The binder covers a patch of its target where strands and loops meet. The strands present a mixture of charged and nonpolar side chains, and the neighboring loops add more charges, a valine, a proline and a tyrosine. The target is an S-protein homolog from the Brassicaceae, and the binder is a nanobody of 119 residues, with three variable loops (CDR1, CDR2 and CDR3) on a supporting framework.

Target sequence: MNNLFIFLILFSLCIEHTIGGEIKLVLVNELHNKVLAIRCKSKNDNLGDHDLRVGQSKRFEFSDNVWKTTLFWCNMWQAPSYRVHQRFDAYRSKWKRHLDPTYFWIAREDGVYFREDELYGYKPPVKRYDWNHTAP

Starting nanobody sequence: QVKLEESGGGLVQAGRSLRLSCAASEHPNSISRMGWFRQAPGKERESVAVINFSSGITSYADSVKGRFTISRDNAKKTLYLQMNSLKPEDTAVYYCAASTWDRPPGGSWGQGTQVTVSS

Here is the predicted structure of the unmutated complex.
């Protein structure tokens, strides 16, 4: 329901234009009342700065390099202080187990959650990281 | 390097309003976010409000939500902070700041403008 509602809100035909590829990386803001700032990079690609309102998500598409050594890492910050944050590996080539996988990283009040879509059903997100807190 | 100049501060009674302005004098094509920060005597500088310069998405500290509004004009030459329902706790020097990347605005600072809220 909520994910379908979010996709309906992101009705724009331009949002899904991508670098191209068979891997999808989706970052989701499930915080209660804070904007989530995100930035994802690899050695050769910078996917840019994005701010996500509560309930919004951002989707990136890409392909592995020919050596199967692709790594994307992401930063998440809770605006406007940016003191609550996390940095994590968001995709590695060796994680890929099927064609056209989607990897979800979900910001919640108590941490950063992960799930991968499955060919045969839904698995609920699992918390992978607590939030880090930078002193003022 | 972007040059920032704050204005609009002053002495005001609690419950009243002020509007701060920040003029950018350099061409800030690389700016990703701008914001307002404040520092009260004896305290560290804290973020008040931030706006993403390209999308217009805003973010506020909990202490000012519902009372303060950050905005920019269409030409993106001036940043504003509308401060309503002011409290003595809002007394501080207010700084405008800008950033080009994933860090909080803070790479360039103005000189600050004093806001004093009397009870």
């Amino acid at each position: 329901m909520n994910n379908l509602f979010i996709f309906l809100i992101l009705f724009s035909l331009c949002i899904e234009h991508t670098i191209g590829g068979e891997i999808k990386l989706v970052l989701v803001n499930e915080l209660h009342n804070k904007v989530l700032a995100i930035r994802c990079k690899s050695k050769n690609d910078n996917l840019g700065d994005h701010d996500l309102r509560v309930g919004q998500s951002k989707r990136f598409e890409f392909s592995d390099n020919v050596w199967k050594t692709t790594l994307f890492w992401c930063n998440m910050w809770q605006a406007p202080s940016y003191r609550v944050h996390q940095r994590f590996d968001a995709y590695r080539s060796k994680w890929k187990r099927h064609l056209d996988p989607t990897y979800f990283w979900i910001a919640r009040e108590d941490g950063v959650y992960f799930r991968e879509d499955e060919l045969y059903g839904y698995k609920p997100p699992v918390k992978r990281y607590d939030w880090n807190h930078t002193a003022p | 390097q972007v040059k920032l100049e704050e204005s609009g501060g002053g002495l005001v009674q609690a419950g009243r309003s002020l509007r701060l302005s920040c003029a950018a004098s350099e061409h800030p094509n690389s700016i990703s976010r701008m914001g307002w920060f404040r520092q009260a005597p004896g305290k560290e500088r804290e973020s008040v409000a931030v706006i993403n310069f390209s999308s217009g998405i805003t973010s506020y500290a909990d202490s000012v939500k519902g009372r303060f509004t950050i905005s920019r004009d269409n030409a993106k030459k001036t940043l504003y902070l509308q401060m309503n329902s002011l409290k003595p706790e809002d007394t501080a020097v207010y700084y405008c700041a800008a950033s080009t990347w994933d860090r909080p605005p803070g790479g360039s600072w103005g000189q600050g403008t004093q806001v004093t809220v009397s009870s």

Residues are numbered sequentially along each chain, not by an antibody scheme. All structures and outcomes are computed, not measured, and each effect comes from comparing predicted interfaces.

In the starting design, the binder's R33 and N52 meet target D51, while its V50, I57 and S59 lie across the surface around target V35 and P80. CDR3 rests on target R39, W77 and Y82. Each mutant is built on the best design so far, which at first is this one.

The first mutant changes R to Y at position 33, in CDR1, and is predicted to bind far worse than the starting design. The arginine forms salt bridges with target D49 and D51 and a hydrogen bond with target Y82. With tyrosine there, the nanobody has no reliable placement on the target, so there are no new contacts to interpret. Tyrosine can donate a hydrogen bond but has no positive charge, which is probably what these aspartates call for. The arginine stays.

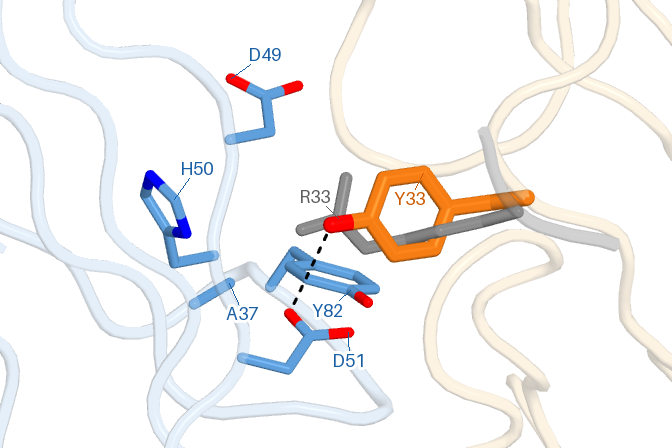
R to Y at binder position 33, with the old side chain in gray, the new one in orange, and target residues including D49, D51 and Y82 in blue. These views use one predicted model apiece and draw its polar contacts as dashes; the description keeps to bonds found in a majority of the models.

After a mutation of W to D at position 101, in CDR3, the binder is expected to hold the target more tightly than the best design so far does. The tryptophan lies against target R39, whereas the aspartate only grazes it. Elsewhere, binder S47 gains a hydrogen bond to the backbone of target S81, and binder P104 settles against target W77, although binder D102 now sits near the like charge of target D49. An acid seems a natural neighbor for R39, but no salt bridge appears here, so the benefit may come from the surrounding adjustments. The mutation is carried forward.

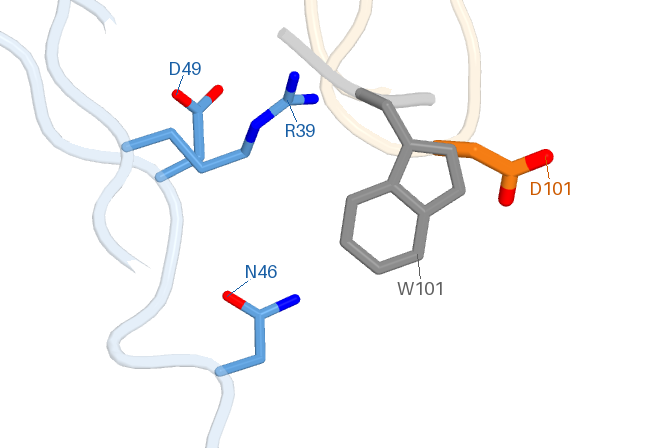
W to D at binder position 101, shown with target R39, N46 and D49.

In comparison to the best design so far, the binder carrying R to H at position 33 shows a large loss of predicted affinity. The arginine's links to target D49, D51 and Y82 give way to a complex too uncertain to read. Histidine is often grouped with the basic residues, but it is shorter than arginine and mostly uncharged at neutral pH, so it is probably a poor substitute beside these acids. The mutation is dropped.

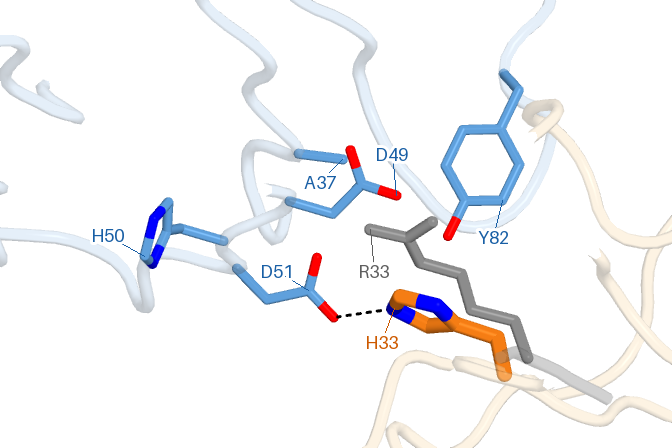
R to H at binder position 33, with target D49, D51 and Y82 among the residues drawn.

If D to I at position 102 is engineered into CDR3, the target is predicted to find the binder a tighter partner than the best design so far. The aspartate touches target R39 and D49, placing one negative charge beside another. Isoleucine keeps both neighbors and also reaches target A37, I38 and W77. Relief of the repulsion and better nonpolar packing are both plausible reasons for the gain.

The effects spread across the interface. Binder D101 now forms a salt bridge with target R39, though it also comes near target D49, and binder D62 pairs with target K34. In exchange, binder R33 loses its bridge to target D49, and binder S47 and S59 lose their hydrogen bonds to the backbone of target S81 and A79, respectively. I102 joins D101 in the best design so far.

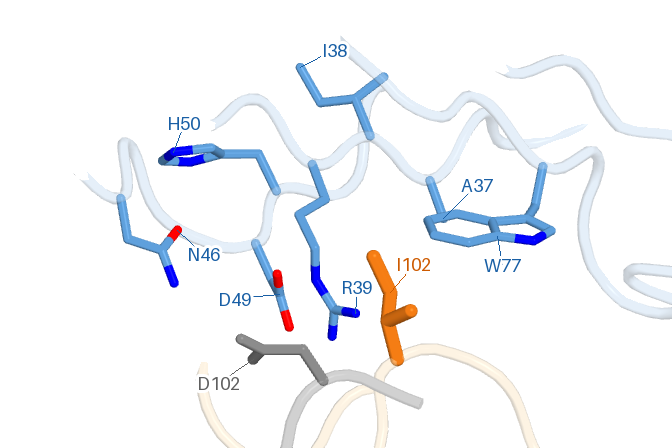
D to I at binder position 102, shown with target residues including A37, I38, R39, D49 and W77.

On this prediction, R to L at position 103, also in CDR3, would leave binding about the same as in the best design so far. The arginine rests against target W77 and Y82, while the leucine only brushes Y82. Giving up that packing costs little, which suggests that it contributes little: a visible contact need not be an important one. With no gain to keep, the design retains R103.

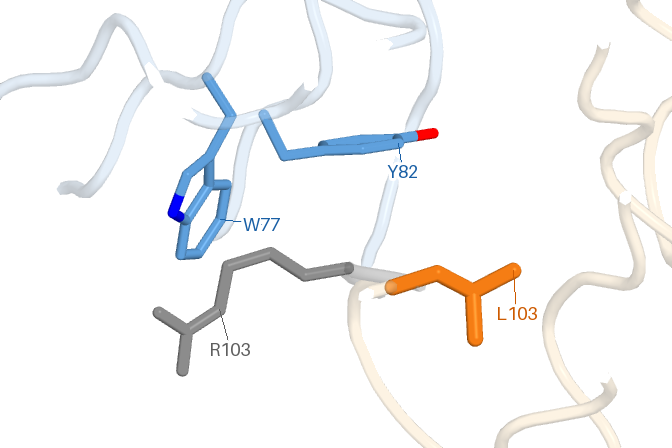
R to L at binder position 103, beside target W77 and Y82.

Set against the best design so far, the mutant with R to F at position 33 is computed to be far worse. In this background the arginine's salt bridge is with target D51, and with phenylalanine no dependable binding position emerges. The ring offers bulk but neither a charge nor a hydrogen bond donor, so it would probably leave D51 covered without an adequate partner. The mutation is not kept.

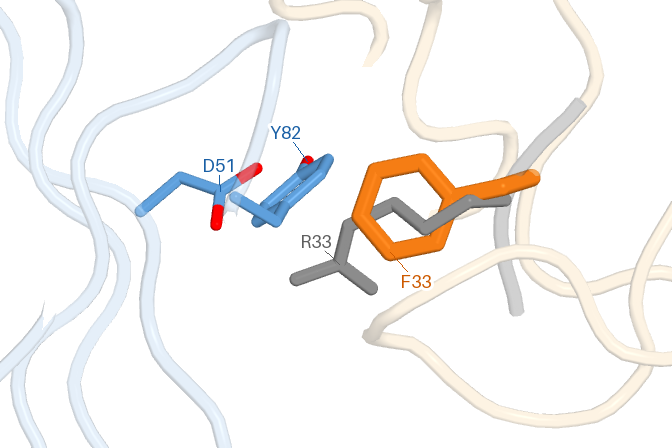
R to F at binder position 33, beside target D51 and Y82.

After a mutation of N to K at position 52, in CDR2, the binder is predicted to hold the target far more loosely than the best design so far does. The asparagine sits against target D51 and forms a hydrogen bond with it; the lysine mutant cannot be placed with any certainty. A positive charge near an aspartate looks attractive on paper, but D51 is already paired with binder R33. A long lysine may crowd that pair and repel the arginine, where the short, neutral amide fits alongside it. N52 stays.

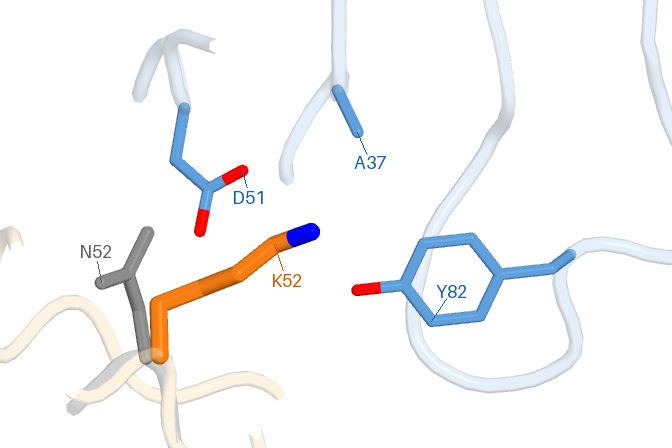
N to K at binder position 52, with the mutant laid onto the earlier design's pose near target A37, D51 and Y82.

Compared with the best design so far, the binder carrying R to D at position 33 shows a steep fall in modelled affinity. The salt bridge to target D51 is no longer possible, and the prediction does not settle on a bound arrangement. Reversing the charge would put an acid opposite an acid. Since tyrosine, histidine and phenylalanine also fare badly, the simplest common explanation is the loss of arginine's long, positively charged side chain. The design keeps R33.

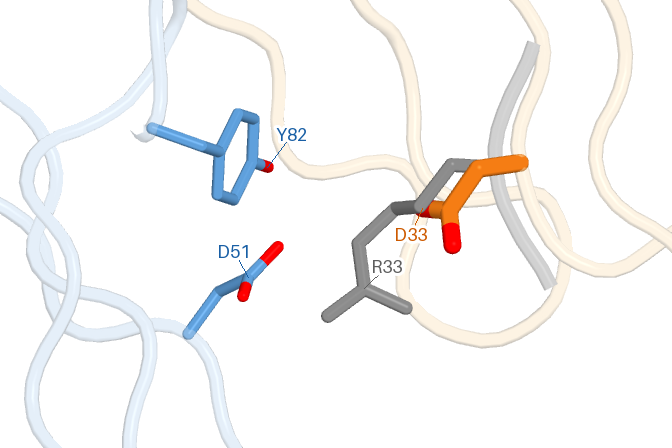
R to D at binder position 33, with the mutant superimposed on the earlier design's pose beside target D51 and Y82.

If I to K at position 57 is introduced into CDR2, the target is expected to find this binder a much looser partner than the best design so far. The isoleucine nestles against target V35, D51 and R53, and the lysine leaves the complex poorly defined. A branched nonpolar side chain suits valine and the hydrocarbon stem of an arginine. Lysine probably packs less well here and brings its charge close to that of R53, whatever attraction D51 might offer. The mutation is discarded.

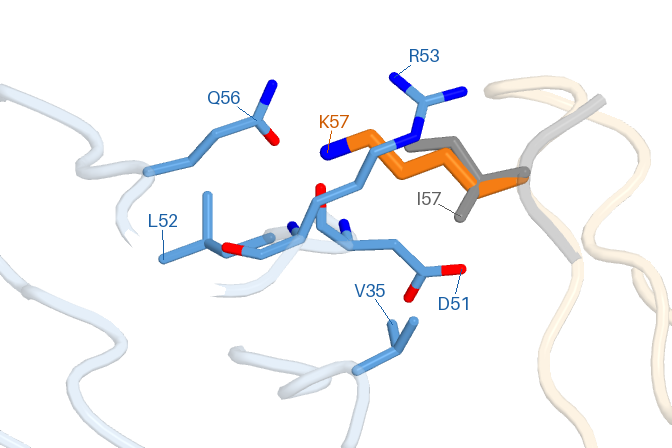
I to K at binder position 57, with the mutant laid onto the earlier design's pose among target residues including V35, D51 and R53.

On this prediction, D to E at position 101 would make binding weaker than in the best design so far. The aspartate forms a salt bridge with target R39 despite lying near target D49, whereas the glutamate makes no lasting contact with the target. The charge is unchanged and the side chain is just one methylene longer, so geometry is the likely cause: the extra length and flexibility may carry the carboxylate away from R39. D101 is retained.

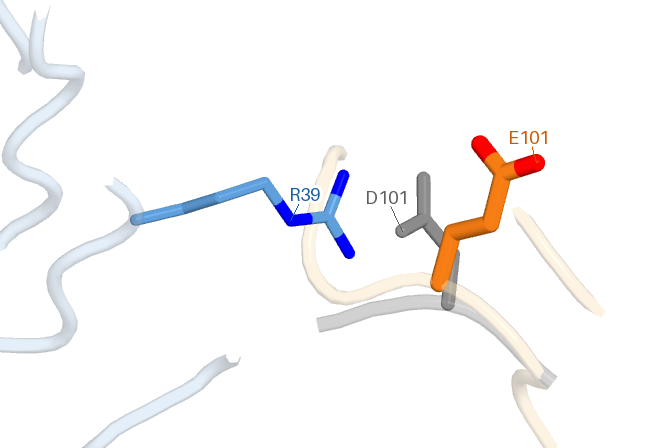
D to E at binder position 101, shown with target R39.

The mutant with S to A at position 55, in CDR2, is predicted to be far worse than the best design so far. The serine has no consistent contact with the target, yet with alanine the nanobody lacks a trustworthy placement. The contacts do not explain this result. The hydroxyl might help shape the loop that carries binder N52 and I57, but that is conjecture. S55 stays.

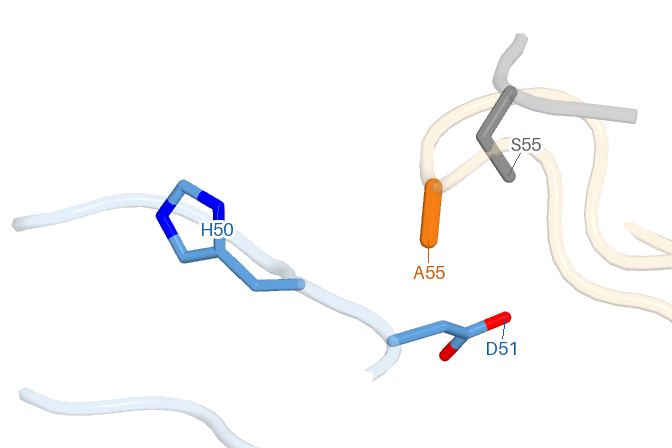
S to A at binder position 55, with the mutant superimposed on the earlier design's pose near target H50 and D51.

After a mutation of G to P at position 106, in CDR3, the modelled binder grips the target more tightly than the best design so far does. Neither residue keeps up any contact with the target, and the differences appear elsewhere. Binder R33 regains its hydrogen bond to target Y82 and lies against that residue, binder S47 meets target S81, and binder D101 is no longer close to the like charge of target D49. Meanwhile binder I102 loses touch with target R39, as does binder R103 with target Y82. Glycine allows the most backbone freedom and proline the least, so the mutation may hold CDR3 in a shape that suits the site. P106 is carried forward with D101 and I102.

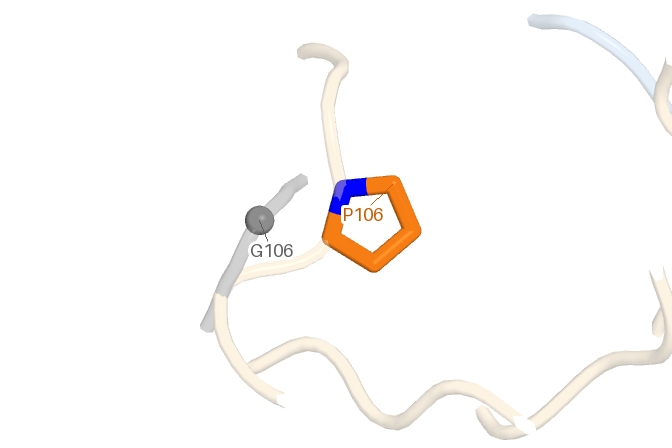
G to P at binder position 106, with no target residue near enough to be drawn.

Relative to the best design so far, the binder carrying R to D at position 103 shows a large loss of computed affinity. The arginine leans on target W77 and sits near the like charge of target R39. The aspartate forms a salt bridge with R39, and binder R45 gains a backbone hydrogen bond to target R83. However, binder D101 loses its own bridge to R39, and binder R33 and I102 both stop packing against target Y82. Leucine is tolerated here in an earlier background, so the harm probably comes from adding the acid more than from removing the arginine. It may compete with D101 for R39 and pull the loop out of place. The mutation is dropped.

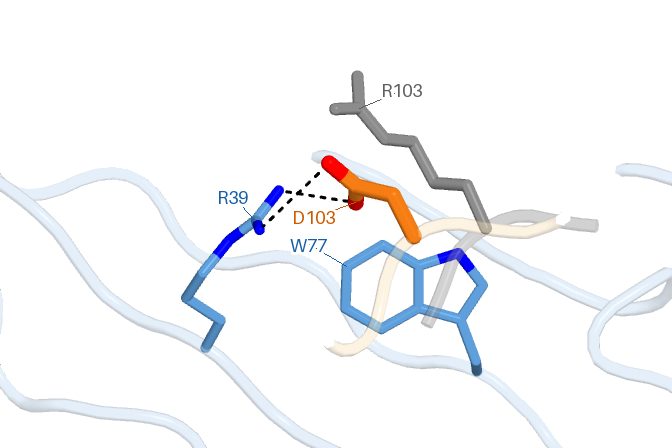
R to D at binder position 103, beside target R39 and W77.

If P to H at position 104 is built into CDR3, the binder is predicted to be a far looser partner than the best design so far. The proline fits against target Y82 and R83, while the histidine finds no stable contact, and binder I102 also comes away from target A37 and D49. Proline rings pack well on aromatic side chains and restrain the backbone, so this mutation may cost both a direct contact and the loop shape that positions I102. P104 stays.

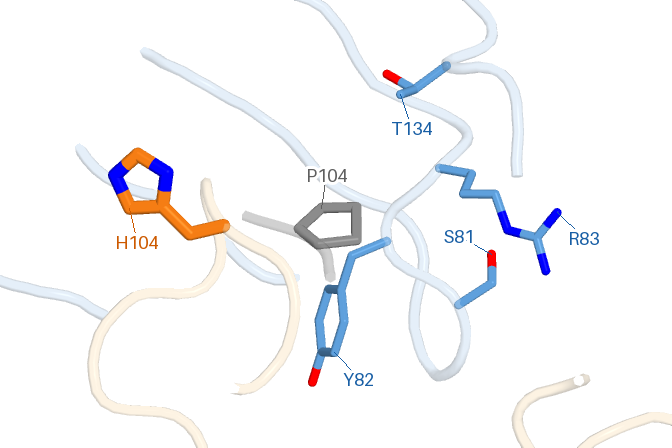
P to H at binder position 104, shown with target S81, Y82, R83 and T134.

On this prediction, S to R at position 32, in CDR1, would make binding little different from that of the best design so far. Neither serine nor arginine engages the target in a sustained way. Although it is next to binder R33, this side chain apparently has no partner within reach, so the added charge brings no clear benefit. The mutation is not carried forward.

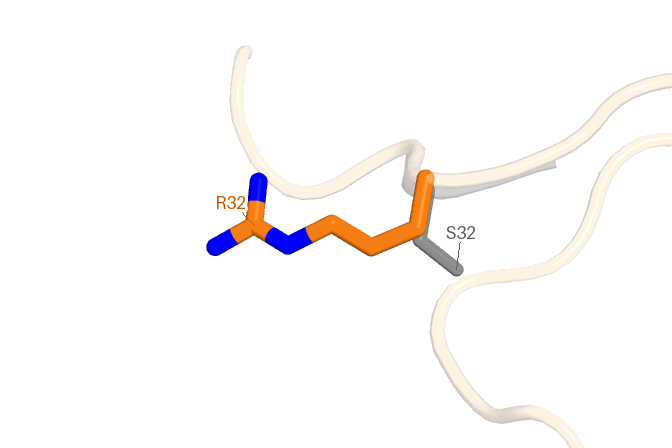
S to R at binder position 32, with no target residue close enough to appear.

The best design overall combines W to D at position 101, D to I at position 102 and G to P at position 106. It is predicted to bind far better than the starting design, and its modelled interface carries moderate confidence.

Final nanobody sequence: QVKLEESGGGLVQAGRSLRLSCAASEHPNSISRMGWFRQAPGKERESVAVINFSSGITSYADSVKGRFTISRDNAKKTLYLQMNSLKPEDTAVYYCAASTDIRPPPGSWGQGTQVTVSS

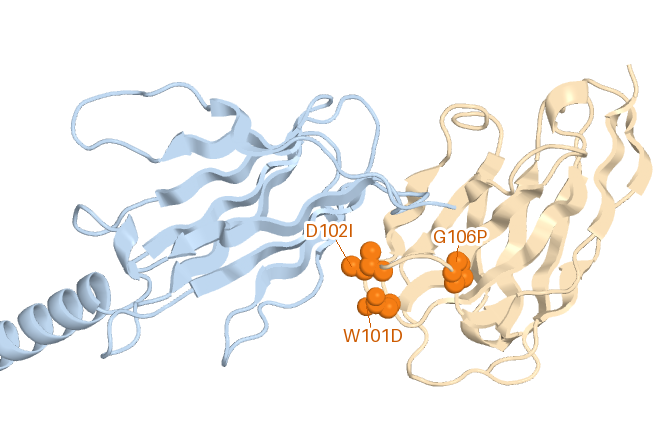
The whole final complex, with the target in pale blue, the binder in pale orange, and the side chains that differ from the start as orange spheres.

The predictions favor a binder that meets target D51 with an arginine at position 33 and a short, neutral hydrogen bonding partner, asparagine, at position 52. They favor branched nonpolar side chains at position 57, against target V35, and at position 102, against target A37 and W77. Position 101 does best with a short acid facing target R39. Proline is preferred at position 104, where it rests on target Y82 and R83, and at position 106, where it probably steadies the loop. Serine at position 55 is worth keeping even though its role is unexplained, while position 32 tolerates arginine and position 103 tolerates leucine.

The same predictions argue against aromatic or acidic replacements for binder R33, lysine at position 52 or 57, a longer acid at position 101, an acid at position 102 or 103, and histidine at position 104. On this surface, an added charge appears to help only when it suits the local geometry and leaves existing pairings and packing intact.